# Designing a minibinder for the RQC P-site tRNA stabilizing factor

The target is the bacterial RQC P-site tRNA stabilizing factor.

Target sequence: MRLDIFLSDSRLIKRRTLAKKACEDGRVYVDGQRAKASKNIRAGQRIEIDFFSKSLEVEVLDIPKGNVKKQEAINLYKVLKEKTKRTGFL

Starting binder sequence: DEEDYEKEEKKLLKRMKEIIDKVEKSGLVSKKMIKKMKKYHKYAVGAIGLMKELVKGIDVEKTRKTVKEILEADVKEFDKILKVVEKNQ

Co-folded model of the target and the binder:
């Protein structure tokens, strides 16, 4: 499944167009590497998302095969870490 | 409230852009430093946009206050650079 679709199906980034933009702008990492929106995601991979004041790291638990209900979306991943980021310019 | 935070965030991000433009026009700061300032500003704009997609419920005020505090500190650092530039013009 494409990374941008996984991000929207999991509701980690609700709108697919924003998930795609985030990948293009280098704010999403898979297994420690910057990832394109088109990258295929599989269970067991780690996704990190940069939200300015925090970063969120999740493990992919399952790849959905059909439509994802809002209540089921949380079962697609496990939160591993939330890091407070200092984005000091210097 | 959320409208107040959004207005303040936009104002701070706009101020960063204004400082970058002034510092660049001065010709007194290296291209490397200008590129770093521009890259940081682009990063901040996009990352705050993503944060808004995930911020929910009770944590909204705490998260938005933290964003404001970081942006205020960042603008202060940019302003230090601008003040040095202005003293040498």
């Amino acid at each position: 499944m494409r990374l941008d679709i996984f991000l929207s199906d999991s509701r980690l980034i609700k709108r697919r167009t924003l998930a795609k933009k985030a990948c293009e702008d280098g704010r999403v990492y898979v297994d420690g590497q910057r990832a394109k929106a088109s990258k295929n995601i599989r269970a067991g991979q780690r996704i990190e998302i940069d939200f300015f004041s925090k970063s969120l790291e999740v493990e992919v638990l399952d790849i959905p095969k059909g439509n994802v209900k809002k209540q089921e979306a949380i079962n697609l991943y496990k939160v591993l870490k939330e890091k407070t980021k200092r984005t000091g310019f210097l | 409230d959320e409208e107040d935070y959004e207005k303040e965030e936009k104002k701070l991000l706009k101020r960063m852009k204004e400082i970058i433009d002034k510092v660049e026009k001065s010709g007194l700061v290296s291209k490397k430093m200008i590129k770093k300032m521009k890259k940081y500003h682009k990063y901040a704009v996009g990352a705050i946009g993503l944060m808004k997609e995930l911020v929910k419920g009770i944590d909204v005020e705490k998260t938005r206050k933290t964003v404001k505090e970081i942006l205020e500190a960042d603008v202060k650092e940019f302003d230090k650079i601008l003040k040095v530039v202005e003293k040498n013009q």

Every structure and binding effect described here is predicted by computation, not measured.

## 1. Tyr40 to Thr

Q: What happens when the starting binder's Tyr40, in helix 2, becomes Thr?

A: The modelled interface deteriorates. Tyr40 rests against target Phe89, which the short threonine may struggle to reach. The candidate cannot be placed reliably on the target, and the starting design remains the current lead.

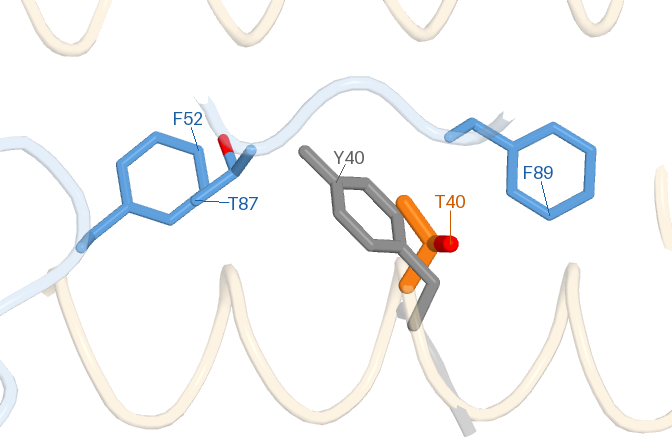
Tyr40 to Thr overlaid on the earlier pose, with the old side chain gray, the new one orange, and target Phe52, Thr87 and Phe89 blue. These views use one predicted model apiece and draw its polar contacts as dashes; the description keeps to bonds found in a majority of the models.

## 2. Lys36 to Val

Q: How does Lys36 to Val, also in binder helix 2, fare?

A: This candidate is a poorer predicted binder and is dropped. Lys36 lies against target Phe89, probably using its long hydrocarbon stem. Valine is shorter and less suited to a helix, though its own contacts are uncertain.

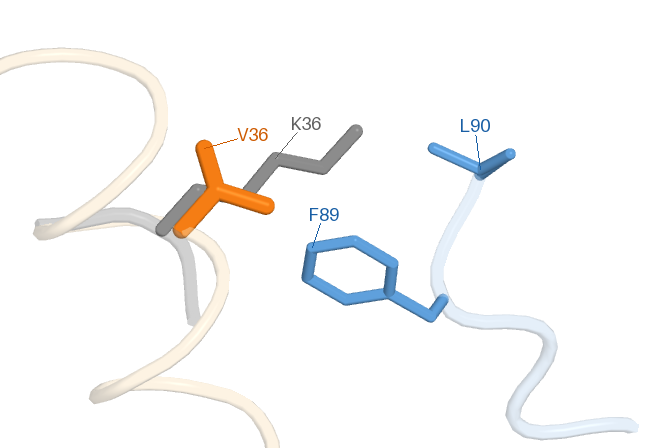
Lys36 to Val overlaid on the earlier pose, beside target Phe89 and Leu90.

## 3. Ala47 to Lys

Q: What follows from Ala47 to Lys in binder helix 2?

A: The modelled interaction gets weaker, so alanine stays. Ala47 sits against target Phe51 and Phe52. No dependable pose emerges with lysine, but a long, charged side chain plausibly fits badly beside these rings.

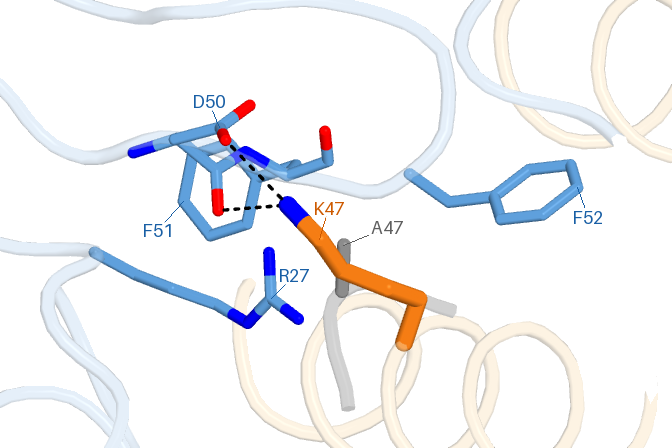
Ala47 to Lys, with target Arg27, Asp50, Phe51 and Phe52.

## 4. Met51 to Arg and Ile70 to Tyr

Q: What is the effect of pairing Met51 to Arg in the binder's loop with Ile70 to Tyr in helix 3?

A: Predicted binding is about the same, and neither substitution is kept. In the current lead, Met51 touches target Phe51, while Ile70 meets target Phe52 and Ser53. The new contacts are unresolved, and the pair's individual effects cannot be separated.

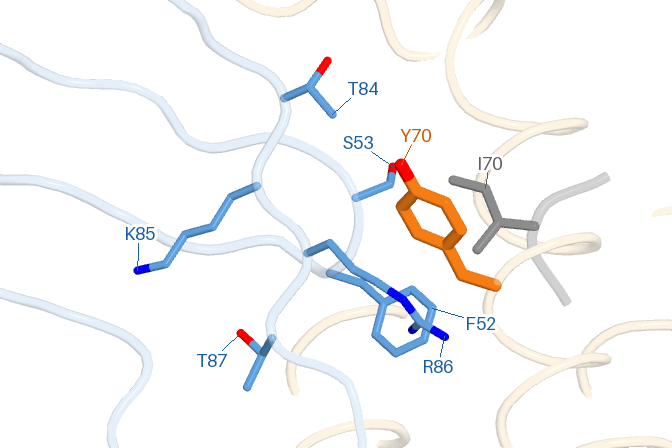
Ile70 to Tyr, with target Phe52, Ser53 and Thr84 through Thr87.

## 5. Lys36 to Phe

Q: How does the binder respond to Lys36 to Phe?

A: The modelled interface deteriorates, and the candidate is set aside. A ring might seem a natural replacement for lysine beside target Phe89, but no trustworthy pose supports that pairing. It may be too rigid or bulky here.

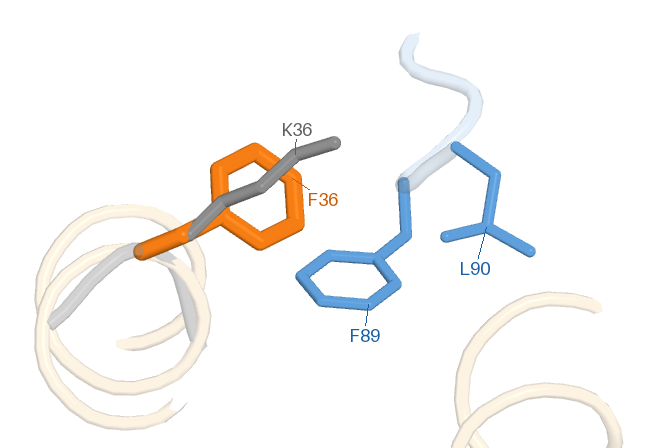
Lys36 to Phe overlaid on the earlier pose, near target Phe89 and Leu90.

## 6. Glu53 to Asp

Q: What does Glu53 to Asp do in the binder's loop?

A: The modelled interaction is essentially unchanged, and Glu53 stays. It forms a salt bridge with target Arg15 and touches target Leu18. Aspartate preserves the negative charge, which may be enough, although its placement is unclear.

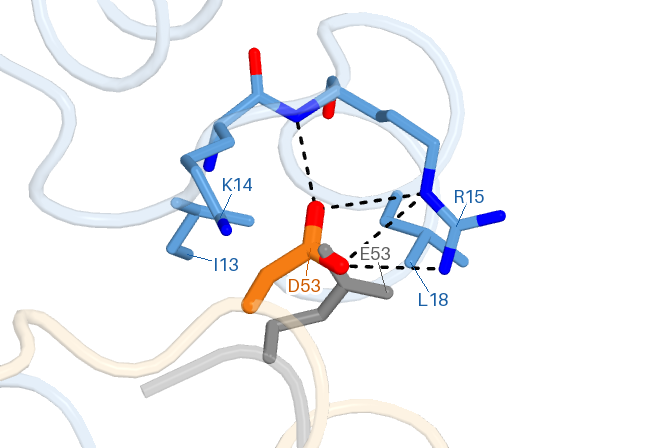
Glu53 to Asp, with target Ile13, Lys14, Arg15 and Leu18.

## 7. Tyr40 to Asn

Q: How does a binder with Tyr40 to Asn compare with the current lead?

A: It is a poorer predicted binder and is discarded. As with threonine, the pose is uncertain. Both small polar replacements fare worse, suggesting that tyrosine's broad ring matters against target Phe89.

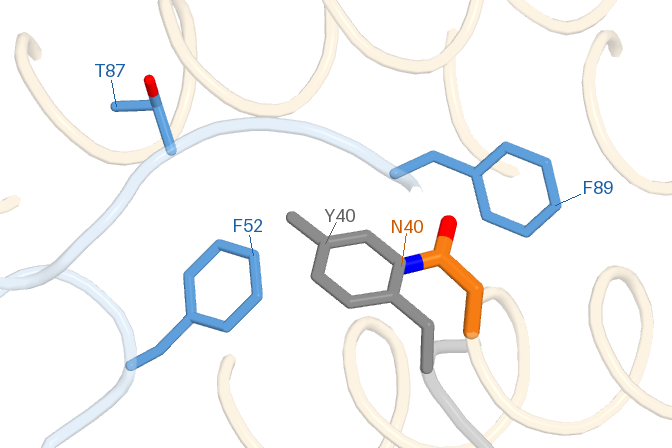
Tyr40 to Asn, with target Phe52, Thr87 and Phe89.

## 8. Lys36 to Leu

Q: What comes of Lys36 to Leu in the binder?

A: The modelled interface holds about steady, and the current lead stands. Leucine keeps lysine's contact with target Phe89, while binder Tyr43 loses its packing against target Asp50. Given the valine and phenylalanine results, position 36 seems to suit a flexible aliphatic chain with some reach, charged or not.

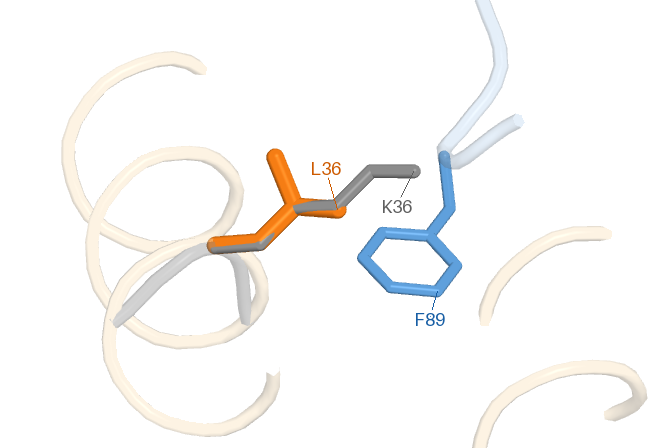
Lys36 to Leu beside target Phe89, with the old binder overlaid on the new pose.

## 9. Leu50 to Asn

Q: What happens with Leu50 to Asn in the binder's loop?

A: The modelled interaction gets weaker, so leucine is retained. Leu50 nestles among target Ile13, Ala22, Arg27 and Phe51. Asparagine cannot be located with confidence, but its polar amide probably suits this largely hydrophobic patch poorly.

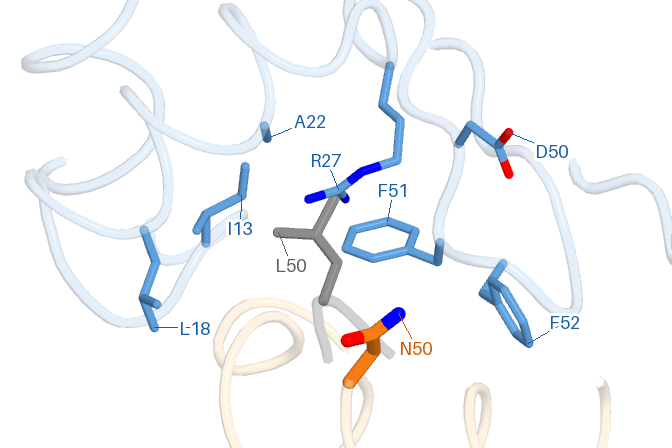
Leu50 to Asn, with target residues including Ile13, Ala22, Arg27 and Phe51.

## 10. Ile48 to Val and Glu77 to Arg

Q: How do Ile48 to Val in the binder's loop and Glu77 to Arg in helix 3 fare together?

A: They make a poorer predicted binder and are dropped. Ile48 contacts target Phe52, and Glu77 only grazes target Leu90. Without a reliable new pose, either the smaller hydrophobic side chain or the charge reversal could be responsible.

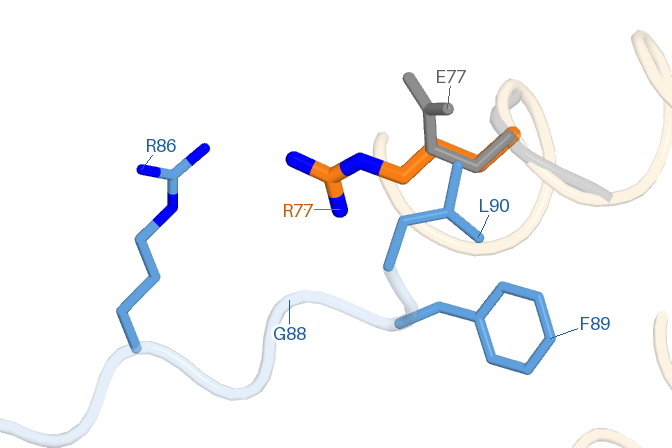
Glu77 to Arg overlaid on the earlier pose, near target Arg86, Gly88, Phe89 and Leu90.

## 11. Ala47 to Ile and Ile70 to Tyr

Q: What results when the binder combines Ala47 to Ile with Ile70 to Tyr?

A: The modelled interface deteriorates, and neither is adopted. Both original residues touch target Phe52; their replacements' contacts are unknown. Tyr70 also appears in the neutral candidate 4, and lysine at 47 fares worse, so crowding at 47 is plausible, though this pair does not isolate it.

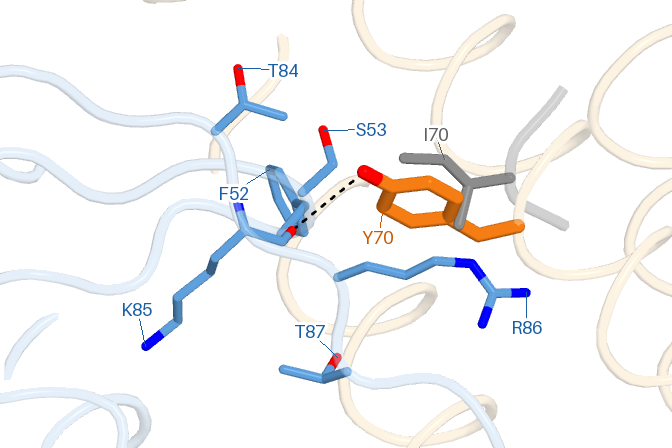
Ile70 to Tyr, with target residues including Phe52, Ser53 and Arg86.

## 12. Leu54 to Ile

Q: What is the effect of Leu54 to Ile in the binder's loop?

A: Predicted binding hardly changes, and Leu54 stays. Both isomers lie against target Phe51, consistent with their similar size and hydrophobicity. Elsewhere, binder Tyr43 stops packing against target Asp50.

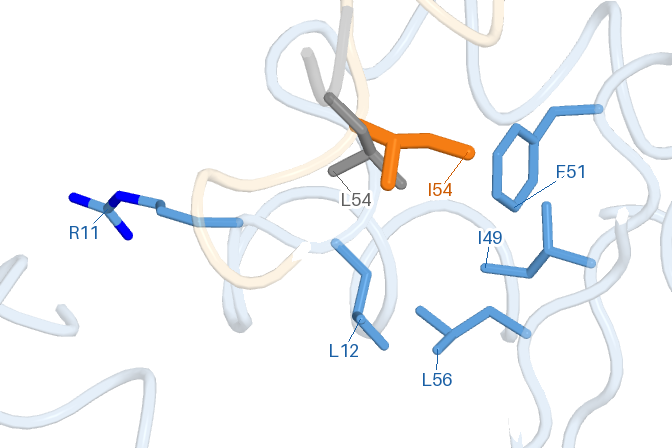
Leu54 to Ile, with target Arg11, Leu12, Ile49, Phe51 and Leu56.

## 13. Val67 to Lys

Q: What follows from Val67 to Lys in binder helix 3?

A: The modelled interface improves, and this candidate becomes the current lead. Lysine keeps valine's contact with target Phe52, presumably through its hydrocarbon stem. Binder Tyr43 gains packing against target Arg27, while binder Glu53 now touches target Ile13 and hydrogen-bonds to the backbone of target Lys14. Meanwhile, binder Ile48 leaves target Phe52, and binder Leu50 leaves target Ile13 and Ala22. The benefit may therefore come from a wider readjustment.

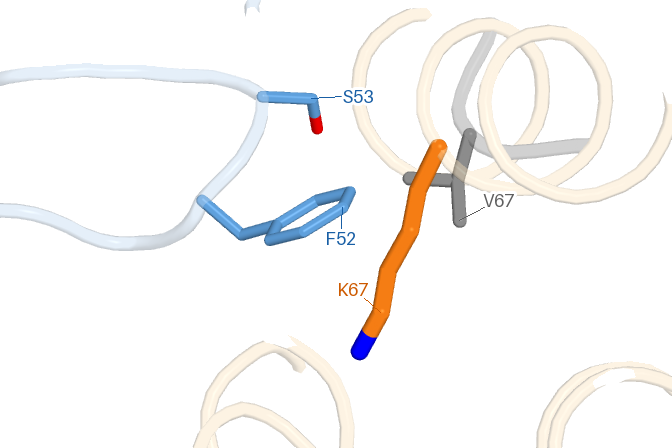
Val67 to Lys, with target Phe52 and Ser53.

## 14. Thr63 to Asp

Q: With Lys67 in place, how does Thr63 to Asp in binder helix 3 fare?

A: The modelled interaction gets much weaker, so threonine stays. Thr63 hydrogen-bonds through its backbone to target Ser53 and leans against target Lys54. Aspartate might be expected to attract that lysine, but no credible pose results. Burying a charge or losing threonine's shape may disturb the close fit.

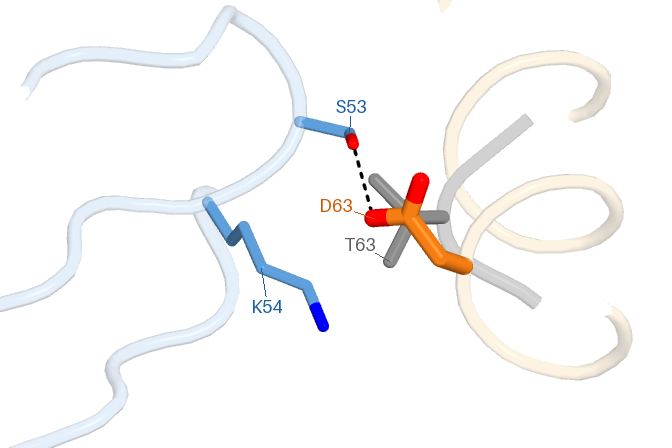
Thr63 to Asp, with target Ser53 and Lys54.

## 15. Glu53 to Trp and Phe78 to Ile

Q: What happens when Glu53 to Trp in the binder's loop accompanies Phe78 to Ile in helix 3?

A: The candidate is a far poorer predicted binder and is discarded. Glu53 touches target Ile13, Lys14 and Leu18, hydrogen-bonds to the target backbone at Lys14 and Arg15, and forms a salt bridge with that arginine. Binder Phe78 meets target Phe89. The new arrangement is uncertain, and losing the charge, the ring at 78, or both could explain the decline.

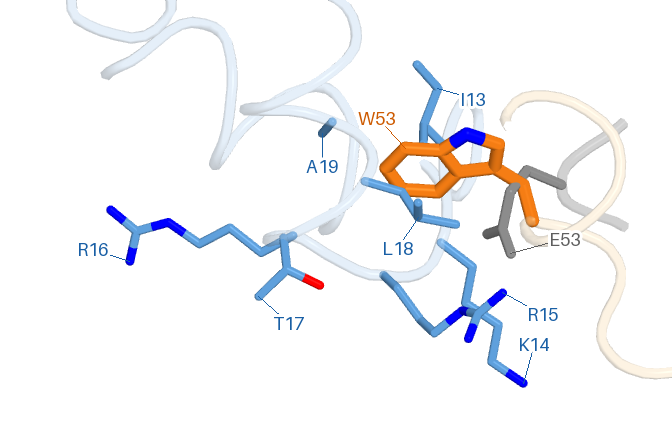
Glu53 to Trp overlaid on the earlier pose, beside target Ile13 through Ala19.

## 16. Lys52 to Pro

Q: What does Lys52 to Pro do in the binder's loop?

A: The modelled interaction gets much stronger, making this the current lead. Lys52 holds a positive charge near target Arg15, whereas proline settles against target Phe51. Binder Glu6 gains a salt bridge with target Arg15, and binder Leu50 regains target Ile13 and Ala22 while leaving Arg27. Binder Glu53 loses its contact with target Ile13 and its bond to the Lys14 backbone. Relieved repulsion, added hydrophobic contact and a stiffer loop may all contribute.

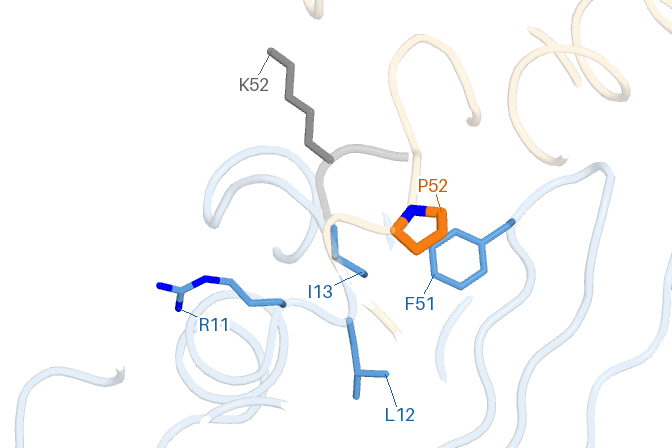
Lys52 to Pro near target Arg11, Leu12, Ile13 and Phe51, with the old binder overlaid on the new pose.

## 17. Leu54 to Tyr and Lys56 to Glu

Q: How does the binder respond to Leu54 to Tyr and Lys56 to Glu in the same loop?

A: The modelled interface improves, and both substitutions join the current lead. Leu54 touches target Lys70 and Ile74, with its backbone hydrogen-bonded to target Arg11 and Tyr77. Tyr54 instead lies against target Arg11, Lys14 and Lys70. Lys56 only brushes target Ile74, Tyr77 and Val79, while Glu56 makes fuller contact with Ile74. Binder Thr66 also regains contact with target Ser53. An aromatic ring and an acid plausibly suit these basic surroundings, but neither can be credited alone.

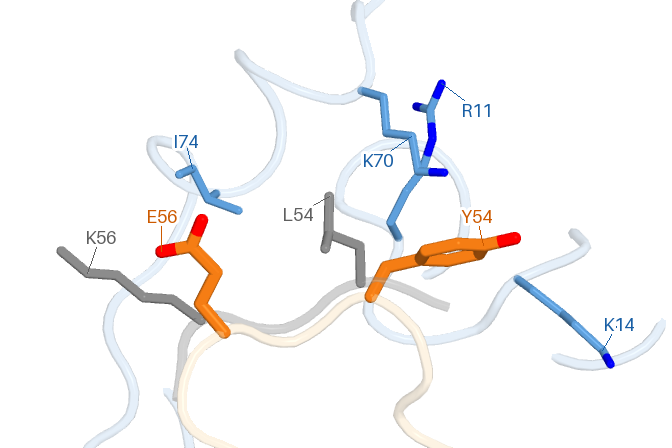
Leu54 to Tyr and Lys56 to Glu, with target Arg11, Lys14, Lys70 and Ile74.

## 18. Ile48 to Met

Q: What comes of Ile48 to Met in the binder's loop?

A: The modelled interface deteriorates sharply, and isoleucine is kept. Both side chains make only glancing contact with target Leu18, so the contacts do not explain the result.

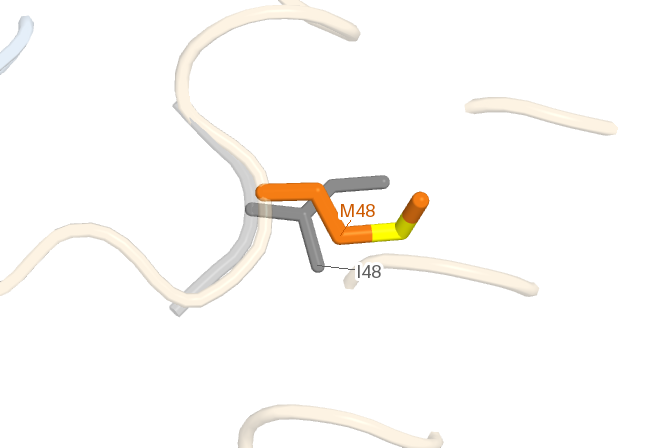
Ile48 to Met, with no target residue near enough to be drawn.

## The final design and what the target favors

Candidate 17 is the best overall and a far better predicted binder than the start, with a confidently modelled interface. It carries Lys52 to Pro, Leu54 to Tyr, Lys56 to Glu and Val67 to Lys.

Final binder sequence: DEEDYEKEEKKLLKRMKEIIDKVEKSGLVSKKMIKKMKKYHKYAVGAIGLMPEYVEGIDVEKTRKTKKEILEADVKEFDKILKVVEKNQ

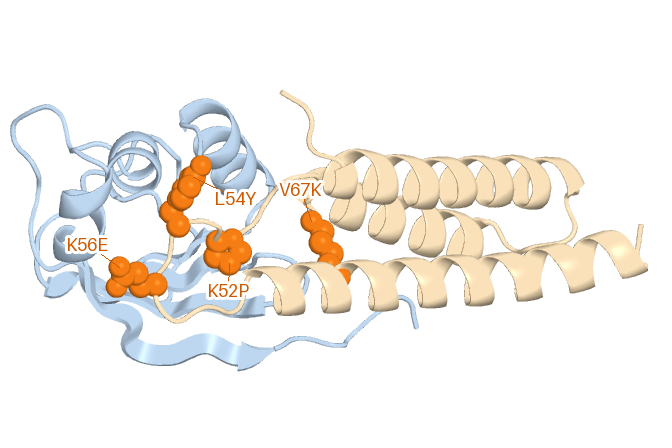
The whole final complex, with the target pale blue, the binder pale orange and the side chains that differ from the start as orange spheres.

The predictions favor hydrophobic cover for the target's Phe51, Phe52 and Phe89. Binder Leu50 and Pro52 meet Phe51. Binder Tyr40, Tyr43, Ala44, Ala47, Lys67, Ile70 and Leu71 surround Phe52, while binder Lys36, Met37, Tyr40 and Phe78 cover Phe89. The apparent preferences are a flexible aliphatic stem at 36, a ring at 40, a small residue at 47, a nonpolar one at 50, and lysine over valine at 67.

Around this core, they favor acids facing the target's basic residues: binder Glu6 and Glu53 end up paired with target Lys14, and binder Glu69 with target Arg86. They also favor Thr63 beside target Ser53 and Lys54, and a binder loop carrying Pro52 along with the Tyr54 and Glu56 pair.

In the binder, the predictions argue against valine or phenylalanine at 36, small polar residues at 40, lysine at 47 or 52, methionine at 48, asparagine at 50, aspartate at 63, and Trp53 combined with Ile78.